# Reshaping a nanobody against bifunctional AAC/APH

We start with a nanobody whose three binding loops, CDR1 to CDR3, sit against bifunctional AAC/APH, a bacterial aminoglycoside-resistance enzyme.

The target: MNIVENEICIRTLIDDDFPLMLKWLTDERVLEFYGGRDKKYTLESLKKHYTEPWEDEVFRVIIEYNNVPIGYGQIYKMYDELYTDYHYPKTDEIVYGMDQFIGEPNYWSKGIGTRYIKLIFEFLKKERNANAVILDPHKNNPRAIRAYQKSGFRIIEDLPEHELHEGKKEDCYLMEYRYDDETIMGRIIEINARSEKIFNKLKDEK

The starting binder: EVQLVESGGGVVQPGGSLRLSCVASRIDYDLYTVAWYRQTPGNQRDWLATISYTGYTNYADSVKGRFTVSRDNAKNTVYLQMNSLRPEDTALYYCRDVRENYWGQGTLVTVSS

The two are predicted to dock like this:
Amino acid sequence: MNIVENEICIRTLIDDDFPLMLKWLTDERVLEFYGGRDKKYTLESLKKHYTEPWEDEVFRVIIEYNNVPIGYGQIYKMYDELYTDYHYPKTDEIVYGMDQFIGEPNYWSKGIGTRYIKLIFEFLKKERNANAVILDPHKNNPRAIRAYQKSGFRIIEDLPEHELHEGKKEDCYLMEYRYDDETIMGRIIEINARSEKIFNKLKDEK
Amino acid sequence: EVQLVESGGGVVQPGGSLRLSCVASRIDYDLYTVAWYRQTPGNQRDWLATISYTGYTNYADSVKGRFTVSRDNAKNTVYLQMNSLRPEDTALYYCRDVRENYWGQGTLVTVSS
């Protein structure tokens, strides 16, 4: 994967990224919300975890801002067992899950996560004809939940005791973005950074 | 390293029942979402059933109504109850921790024809 939009680059994770991944995933500020502060990664254990084969398609990516690596994302195709894990109804639709973090706290709360998610939505529609994207944030992470809602996700289900985090079984939300949803947020996303000319052209000409 | 351990396989007559169990090799590892599979010689593993930590379940059409997946979280154990067994159910049965991708070694079920 190599997606570039202004300051943001989304690229495939490579072996040389793991020392920086280790920096992020041993930072207690990051671990509080991703993985847990009780994680004891070494370079070897980290590489093993983040190179492990996946049951179906997975994209493991580095998020860059102004050519500086600042975060990690993984985008994975849903398969039979994951539908059960997420309490998500299985259909013939194409559904992807997402999991991501910004590993540099100075880059938090600047809208970069929302821009990243939007670029992944466009990629999955264009390159995979996806129908929906899901994720499962902890209920006790309201900043993440608000950012996901601004990106067009909606809460569709409770996931009680969904994840073990720091020795505690955490409750999560199942959140869903649908490409065929004509919500007010979907319209806002469609027209925000796009020129009115492109929108009017699609409506008026073809 | 965590491994899963299946048990309860054996030889049974057609129409019989068996209950398989799945546990983790380490007492300090909680099973979360667990799936059951079976494999016959020369074929790929077939997914049968999955159960989430809180008891949400899905089944393959081939076993729906005959097989029931369940769990006892106090014992950290997942079960596969197999009823109305047929000769075509003869296979090696595996459990899998879906999140961590840990597998068991399998337990053999033979339905005498």

Numbering is sequential along each chain, without an antibody scheme. The binder covers an acidic helical stretch of the target, Asp80 to Asp85, along with nearby His87 and a loop-and-strand region spanning Pro160 to Lys169. Every structure and effect on binding here is a computational prediction, with nothing measured. Each round is compared with the best so far, our working design.

## Round 1: Arg99 to Ser

Think of Arg99 to Ser as a large predicted downgrade to binding. In CDR3, the arginine forms a salt bridge with the target's Asp85 and hydrogen-bonds to its His162. Serine is short and uncharged, and the variant finds no reliable placement.

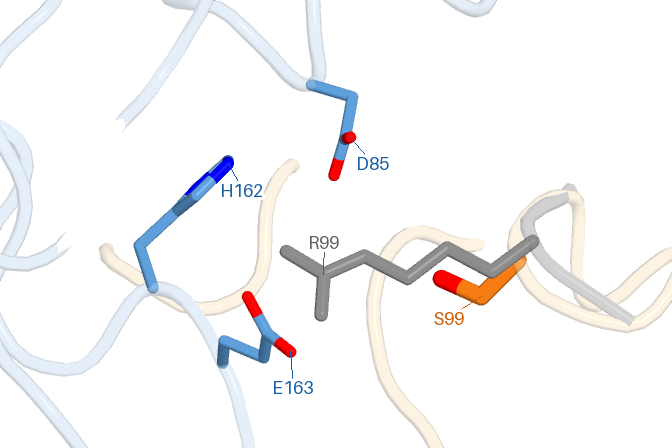
Arg99 to Ser, overlaid on the earlier pose near Asp85 and His162, with the old side chain gray, the new one orange and target residues blue. The close-ups each come from a single predicted structure, whose polar contacts are dashed; the text counts only contacts that most of the models share.

## Round 2: Tyr32 to Phe

Assuming the binder acquires Tyr32 to Phe, the complex should be about as stable as before, by prediction. This CDR1 ring still lies against the target's His162, Glu163 and Leu164, trading a hydrogen bond to Leu164's backbone for contact with Lys169. The hydroxyl seems dispensable, though tyrosine stays for now.

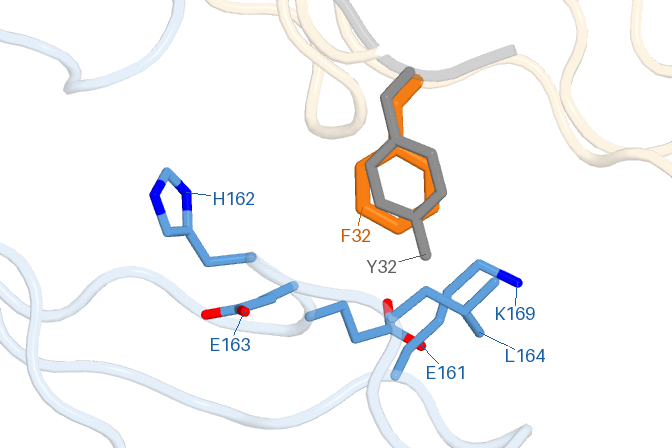
Tyr32 to Phe beside target His162, Glu163, Leu164 and Lys169.

## Round 3: Arg99 to Ala

Arg99 to Ala brings a large loss in predicted affinity. Again the binding pose becomes uncertain. Alanine, like serine, cannot replace the salt bridge to the target's Asp85, suggesting that charge and reach matter here.

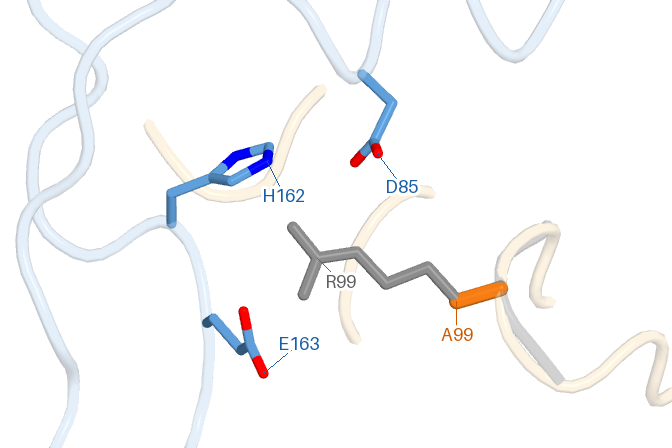
Arg99 to Ala, overlaid on the earlier pose near target Asp85 and His162.

## Round 4: Thr50 to Asp

Think of Thr50 to Asp as a downgrade to modelled binding. This CDR2 threonine rests against the target's Glu81 and Thr84. With aspartate we get no trustworthy pose, plausibly because an acid repels Glu81.

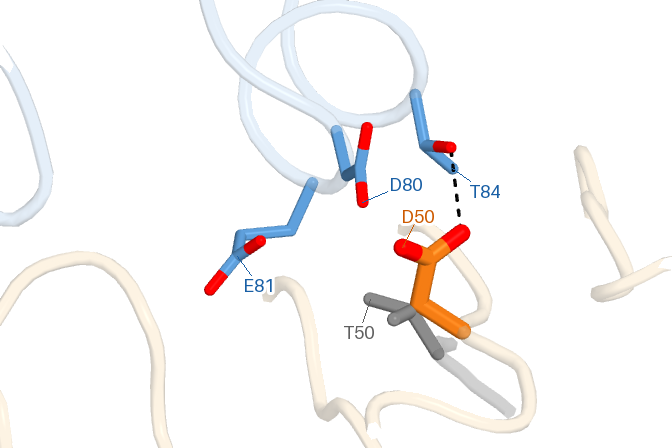
Thr50 to Asp near target Asp80, Glu81 and Thr84.

## Round 5: Asn58 to Gly

Give the binder Asn58 to Gly, and the predicted complex is far more stable. Glycine gives up a CDR2 hydrogen bond to the target's Thr84 and only grazes it, while the binder's Tyr32 picks up contact with target Lys169. These contacts hardly explain so large a gain. Gly58 enters the working design.

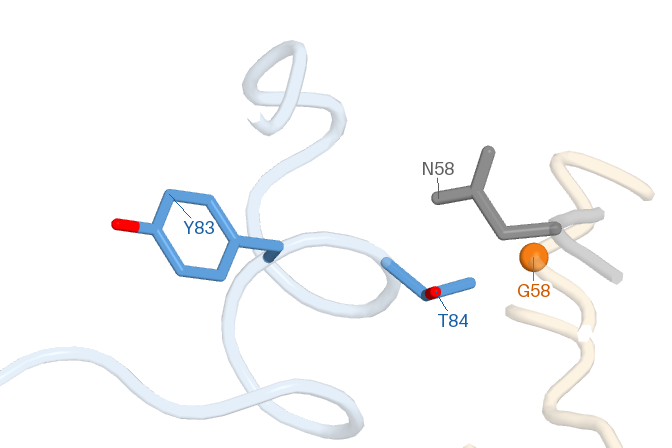
Asn58 to Gly beside target Tyr83 and Thr84.

## Round 6: Arg96 to Asn

With Arg96 to Asn, predicted affinity falls sharply. The CDR3 arginine pairs with the target's Glu81, whereas asparagine makes no lasting contact. That salt bridge appears valuable in this design, so we keep arginine.

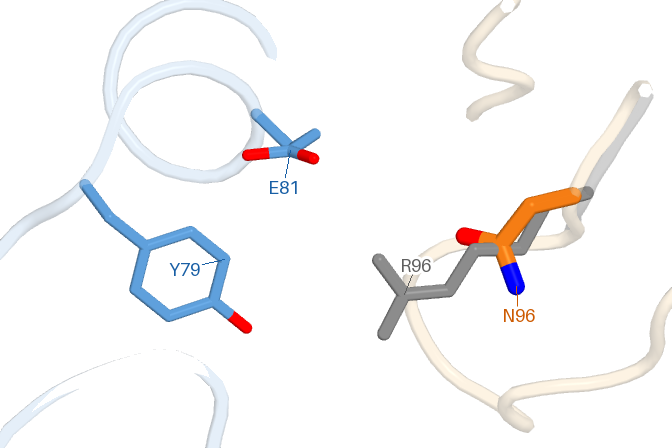
Arg96 to Asn near target Tyr79 and Glu81.

## Round 7: Val98 to Ile

Consider Val98 to Ile an upgrade to predicted binding. Valine in CDR3 touches the target's Glu81, and isoleucine, one carbon larger, also reaches Asp85. It probably fills the space along the helix better, and we carry it forward.

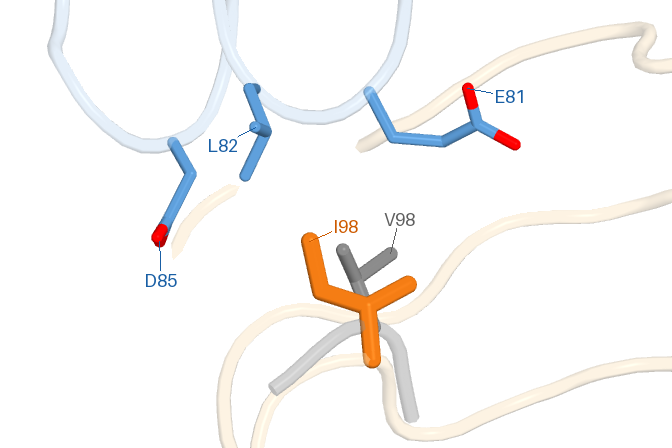
Val98 to Ile against target Glu81, Leu82 and Asp85.

## Round 8: Tyr53 to Phe

If the binder takes on Tyr53 to Phe, the complex is predicted to be about equally stable. Either ring at this CDR2 position lies against the target's Glu161 and Lys169, so the hydroxyl seems to add little. The working design is unchanged.

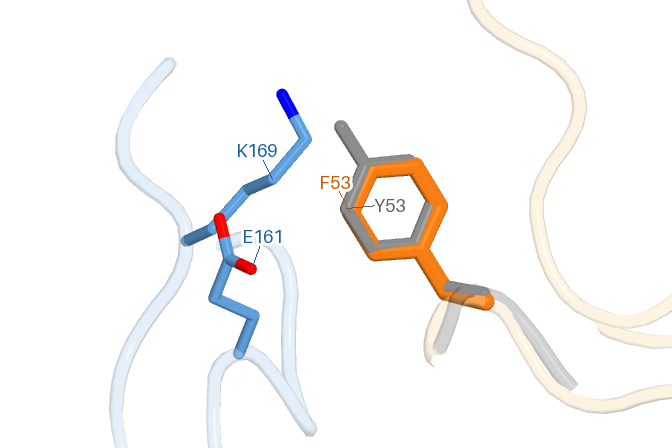
Tyr53 to Phe beside target Glu161 and Lys169.

## Round 9: Tyr53 to Arg and Arg99 to Lys

Tyr53 to Arg with Arg99 to Lys yields a gain in predicted affinity. Arg53 adds a salt bridge to the target's Glu161, despite sitting near the like-charged Lys169. Lys99 preserves the bridge to target Asp85 and the hydrogen bond to His162's backbone. The new charge pair may help, but we cannot divide the credit. Both mutations stay.

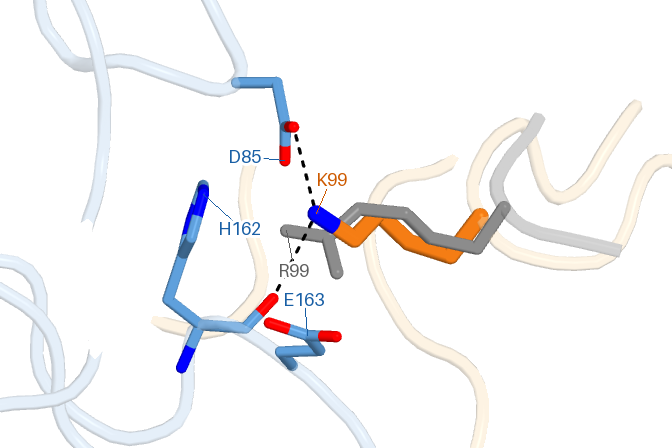
Arg99 to Lys near target Asp85, His162 and Glu163.

## Round 10: Thr33 to Pro and Tyr56 to Phe

Think of Thr33 to Pro with Tyr56 to Phe as a major predicted downgrade. In CDR1, proline loses threonine's hydrogen bond to the target's Asp85 and constrains the backbone. In CDR2, Phe56 retains tyrosine's contacts with target Thr84 and His87. Proline is the likelier cause, though it is not tested alone.

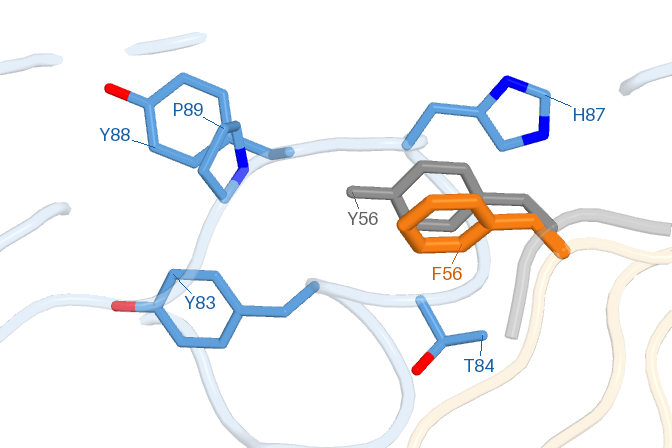
Tyr56 to Phe beside target Thr84 and His87.

## Round 11: Ile98 to Gln

Assuming the binder acquires Ile98 to Gln, we expect a much less stable complex. Isoleucine's packing against the target's Glu81 and Asp85 gives way to an uncertain pose. Even among acids, this spot seems to prefer a branched, nonpolar side chain.

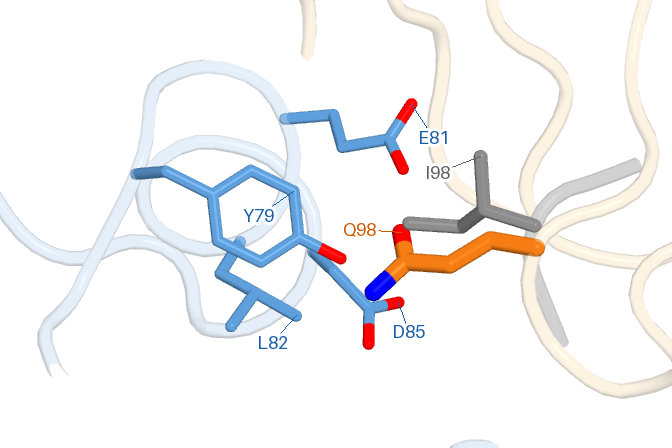
Ile98 to Gln near target Glu81, Leu82 and Asp85.

## Round 12: Tyr32 to Leu and Arg96 to Asn

Combining Tyr32 to Leu with Arg96 to Asn raises predicted affinity. Leu32 leaves the target's His162, keeps Glu163 and Leu164, and touches Lys169. The binder's Lys99 now packs against target His162 and Glu163, though it loses its backbone hydrogen bond, and the binder's Glu100 meets Leu164.

Asn96 again makes no lasting contact, but the arginine it replaces now pairs with target Glu55 rather than Glu81. Perhaps that bridge matters less, or repacking around leucine compensates. We adopt both mutations.

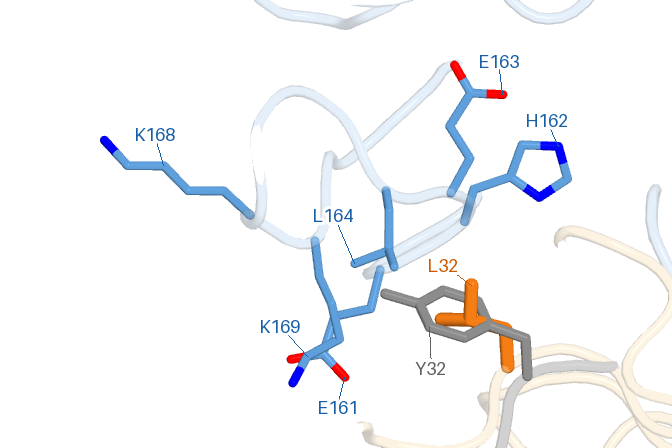
Tyr32 to Leu beside target His162, Glu163, Leu164 and Lys169.

## Round 13: Thr57 to Asn and Gly58 to Arg

Regard Thr57 to Asn with Gly58 to Arg as roughly neutral for predicted binding. Either residue at CDR2 position 57 only brushes the target's Thr84. Arg58 bridges to target Asp80 and lies against Tyr83, Thr84 and Lys90, where repulsion from the lysine may offset the gains. There is evidently room for a large residue, but the working design stands.

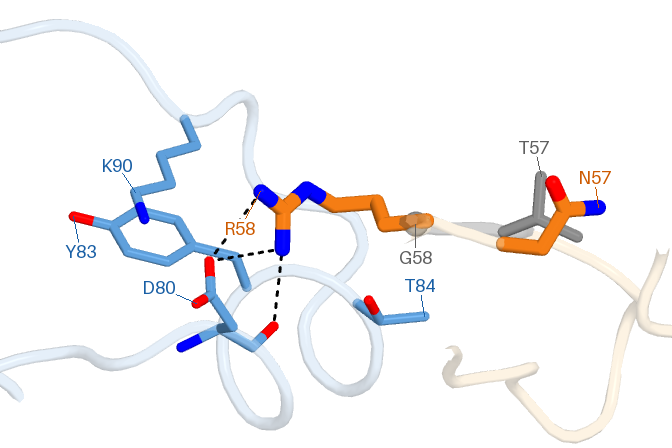
Thr57 to Asn and Gly58 to Arg near target Asp80, Tyr83, Thr84 and Lys90.

## Round 14: Asp30 to Tyr and Arg53 to Tyr

Give the binder Asp30 to Tyr and Arg53 to Tyr, and the modelled complex is far less stable. Both tyrosines touch the target, but CDR1's Asp30 bridge to Lys169 and Arg53's bridge to Glu161 are gone. Packing apparently cannot replace these charge pairs, though their separate costs are unknown.

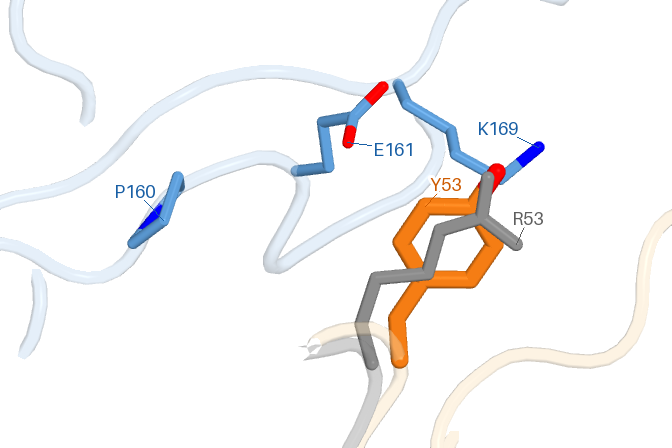
Arg53 to Tyr near target Pro160, Glu161 and Lys169.

## Round 15: Thr54 to Ser and Ile98 to Ala

Thr54 to Ser with Ile98 to Ala causes a steep loss of predicted affinity. Thr54 in CDR2 hydrogen-bonds to the target's His87 and touches Pro160, while Ile98 lies along the helix. Both mutations trim packing surface, and either could explain why no dependable pose emerges.

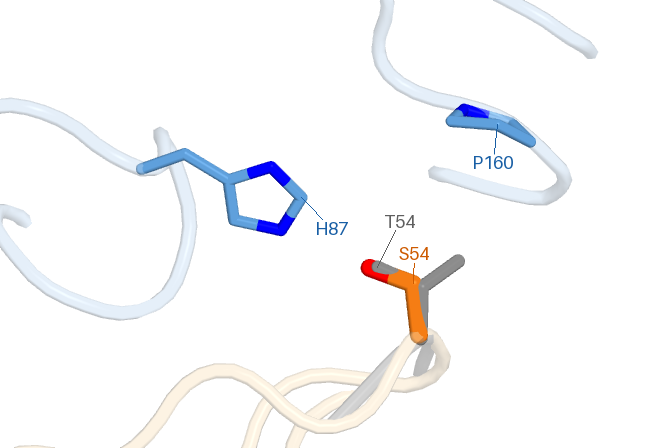
Thr54 to Ser, overlaid on the earlier pose near target His87 and Pro160.

## Round 16: Tyr29 to Pro and Arg53 to Glu

Think of Tyr29 to Pro with Arg53 to Glu as a severe downgrade to computed binding. We remove a CDR1 ring resting on the target's Leu164 and put an acid where arginine pairs with Glu161. The pose becomes unreliable, perhaps through lost packing, repulsion or both.

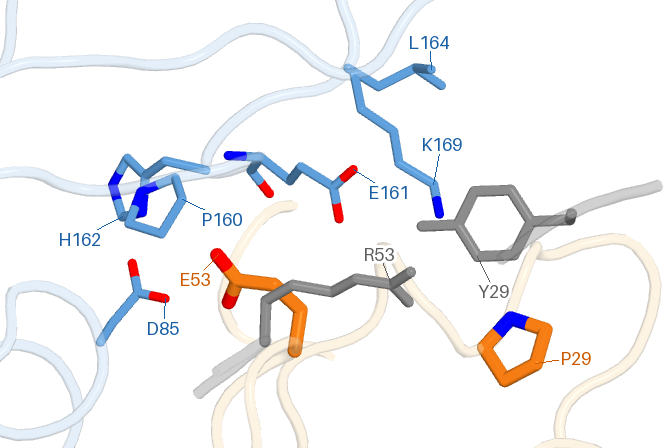
Tyr29 to Pro and Arg53 to Glu near target Glu161, Leu164 and Lys169.

## Round 17: Thr50 to Val

Assuming the binder acquires Thr50 to Val, the complex is predicted to be much less stable. Valine has nearly the same shape and still touches the target's Glu81 and Thr84, so the contacts leave this unexplained. Threonine's uncharged hydroxyl, which aspartate also lacks, may suit these polar surroundings.

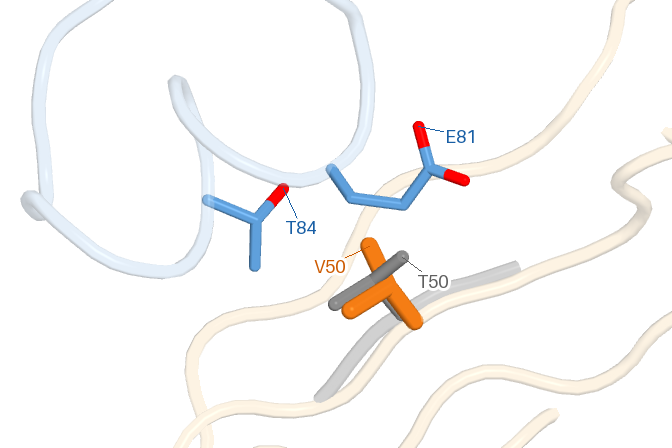
Thr50 to Val against target Glu81 and Thr84.

## Round 18: Ser52 to Tyr

For Ser52 to Tyr, the prediction is a large affinity loss. This small CDR2 residue hydrogen-bonds to the target's His87. Tyrosine yields no convincing pose, probably because its ring crowds the interface.

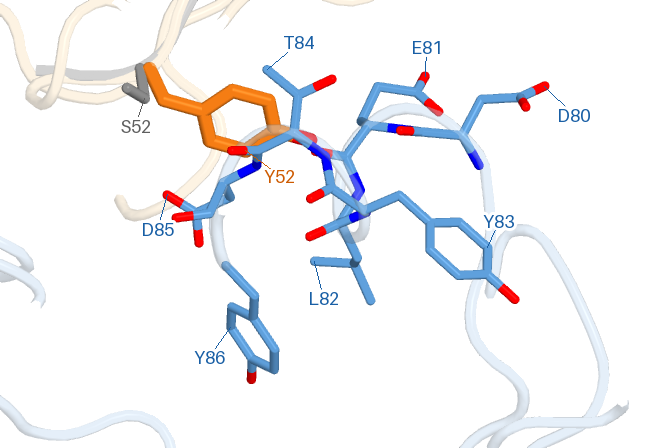
Ser52 to Tyr, overlaid on the earlier pose near the target's Asp80 to Tyr86 stretch.

## What this target wants from a binder

Our best design comes from round 12, with a confidently modelled interface and far better predicted binding than the start. It carries Tyr32 to Leu, Tyr53 to Arg, Asn58 to Gly, Arg96 to Asn, Val98 to Ile and Arg99 to Lys.

Its sequence: EVQLVESGGGVVQPGGSLRLSCVASRIDYDLLTVAWYRQTPGNQRDWLATISRTGYTGYADSVKGRFTVSRDNAKNTVYLQMNSLRPEDTALYYCNDIKENYWGQGTLVTVSS

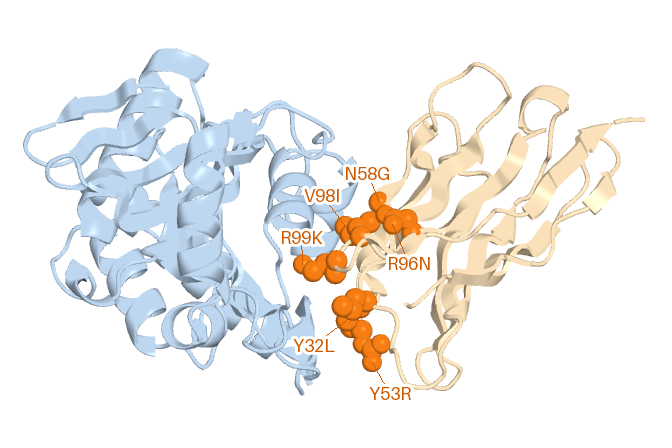
The final complex, with the target pale blue, the binder pale orange and the changed side chains as orange spheres.

The predictions favor a long, positive side chain at binder position 99 facing the target's Asp85, and isoleucine at 98 along the helix. They also favor Arg53 opposite target Glu161 and Asp30 opposite Lys169, though that evidence comes from paired mutations. Position 32 accommodates a ring or leucine against target Leu164.

The preferred designs keep the binder's small hydroxyl-bearing residues: Thr50 by target Glu81, Ser52 and Thr54 by His87, and Thr33 by Asp85. At 58, glycine fares much better than asparagine, while the value of Arg96 depends on the rest of the design.

The predictions argue against shortening 99 to serine or alanine, putting glutamine at 98, adding bulk at 52 or replacing Thr50 with aspartate or valine. Less certainly, they discourage prolines in CDR1 and an acid facing the target's Glu161.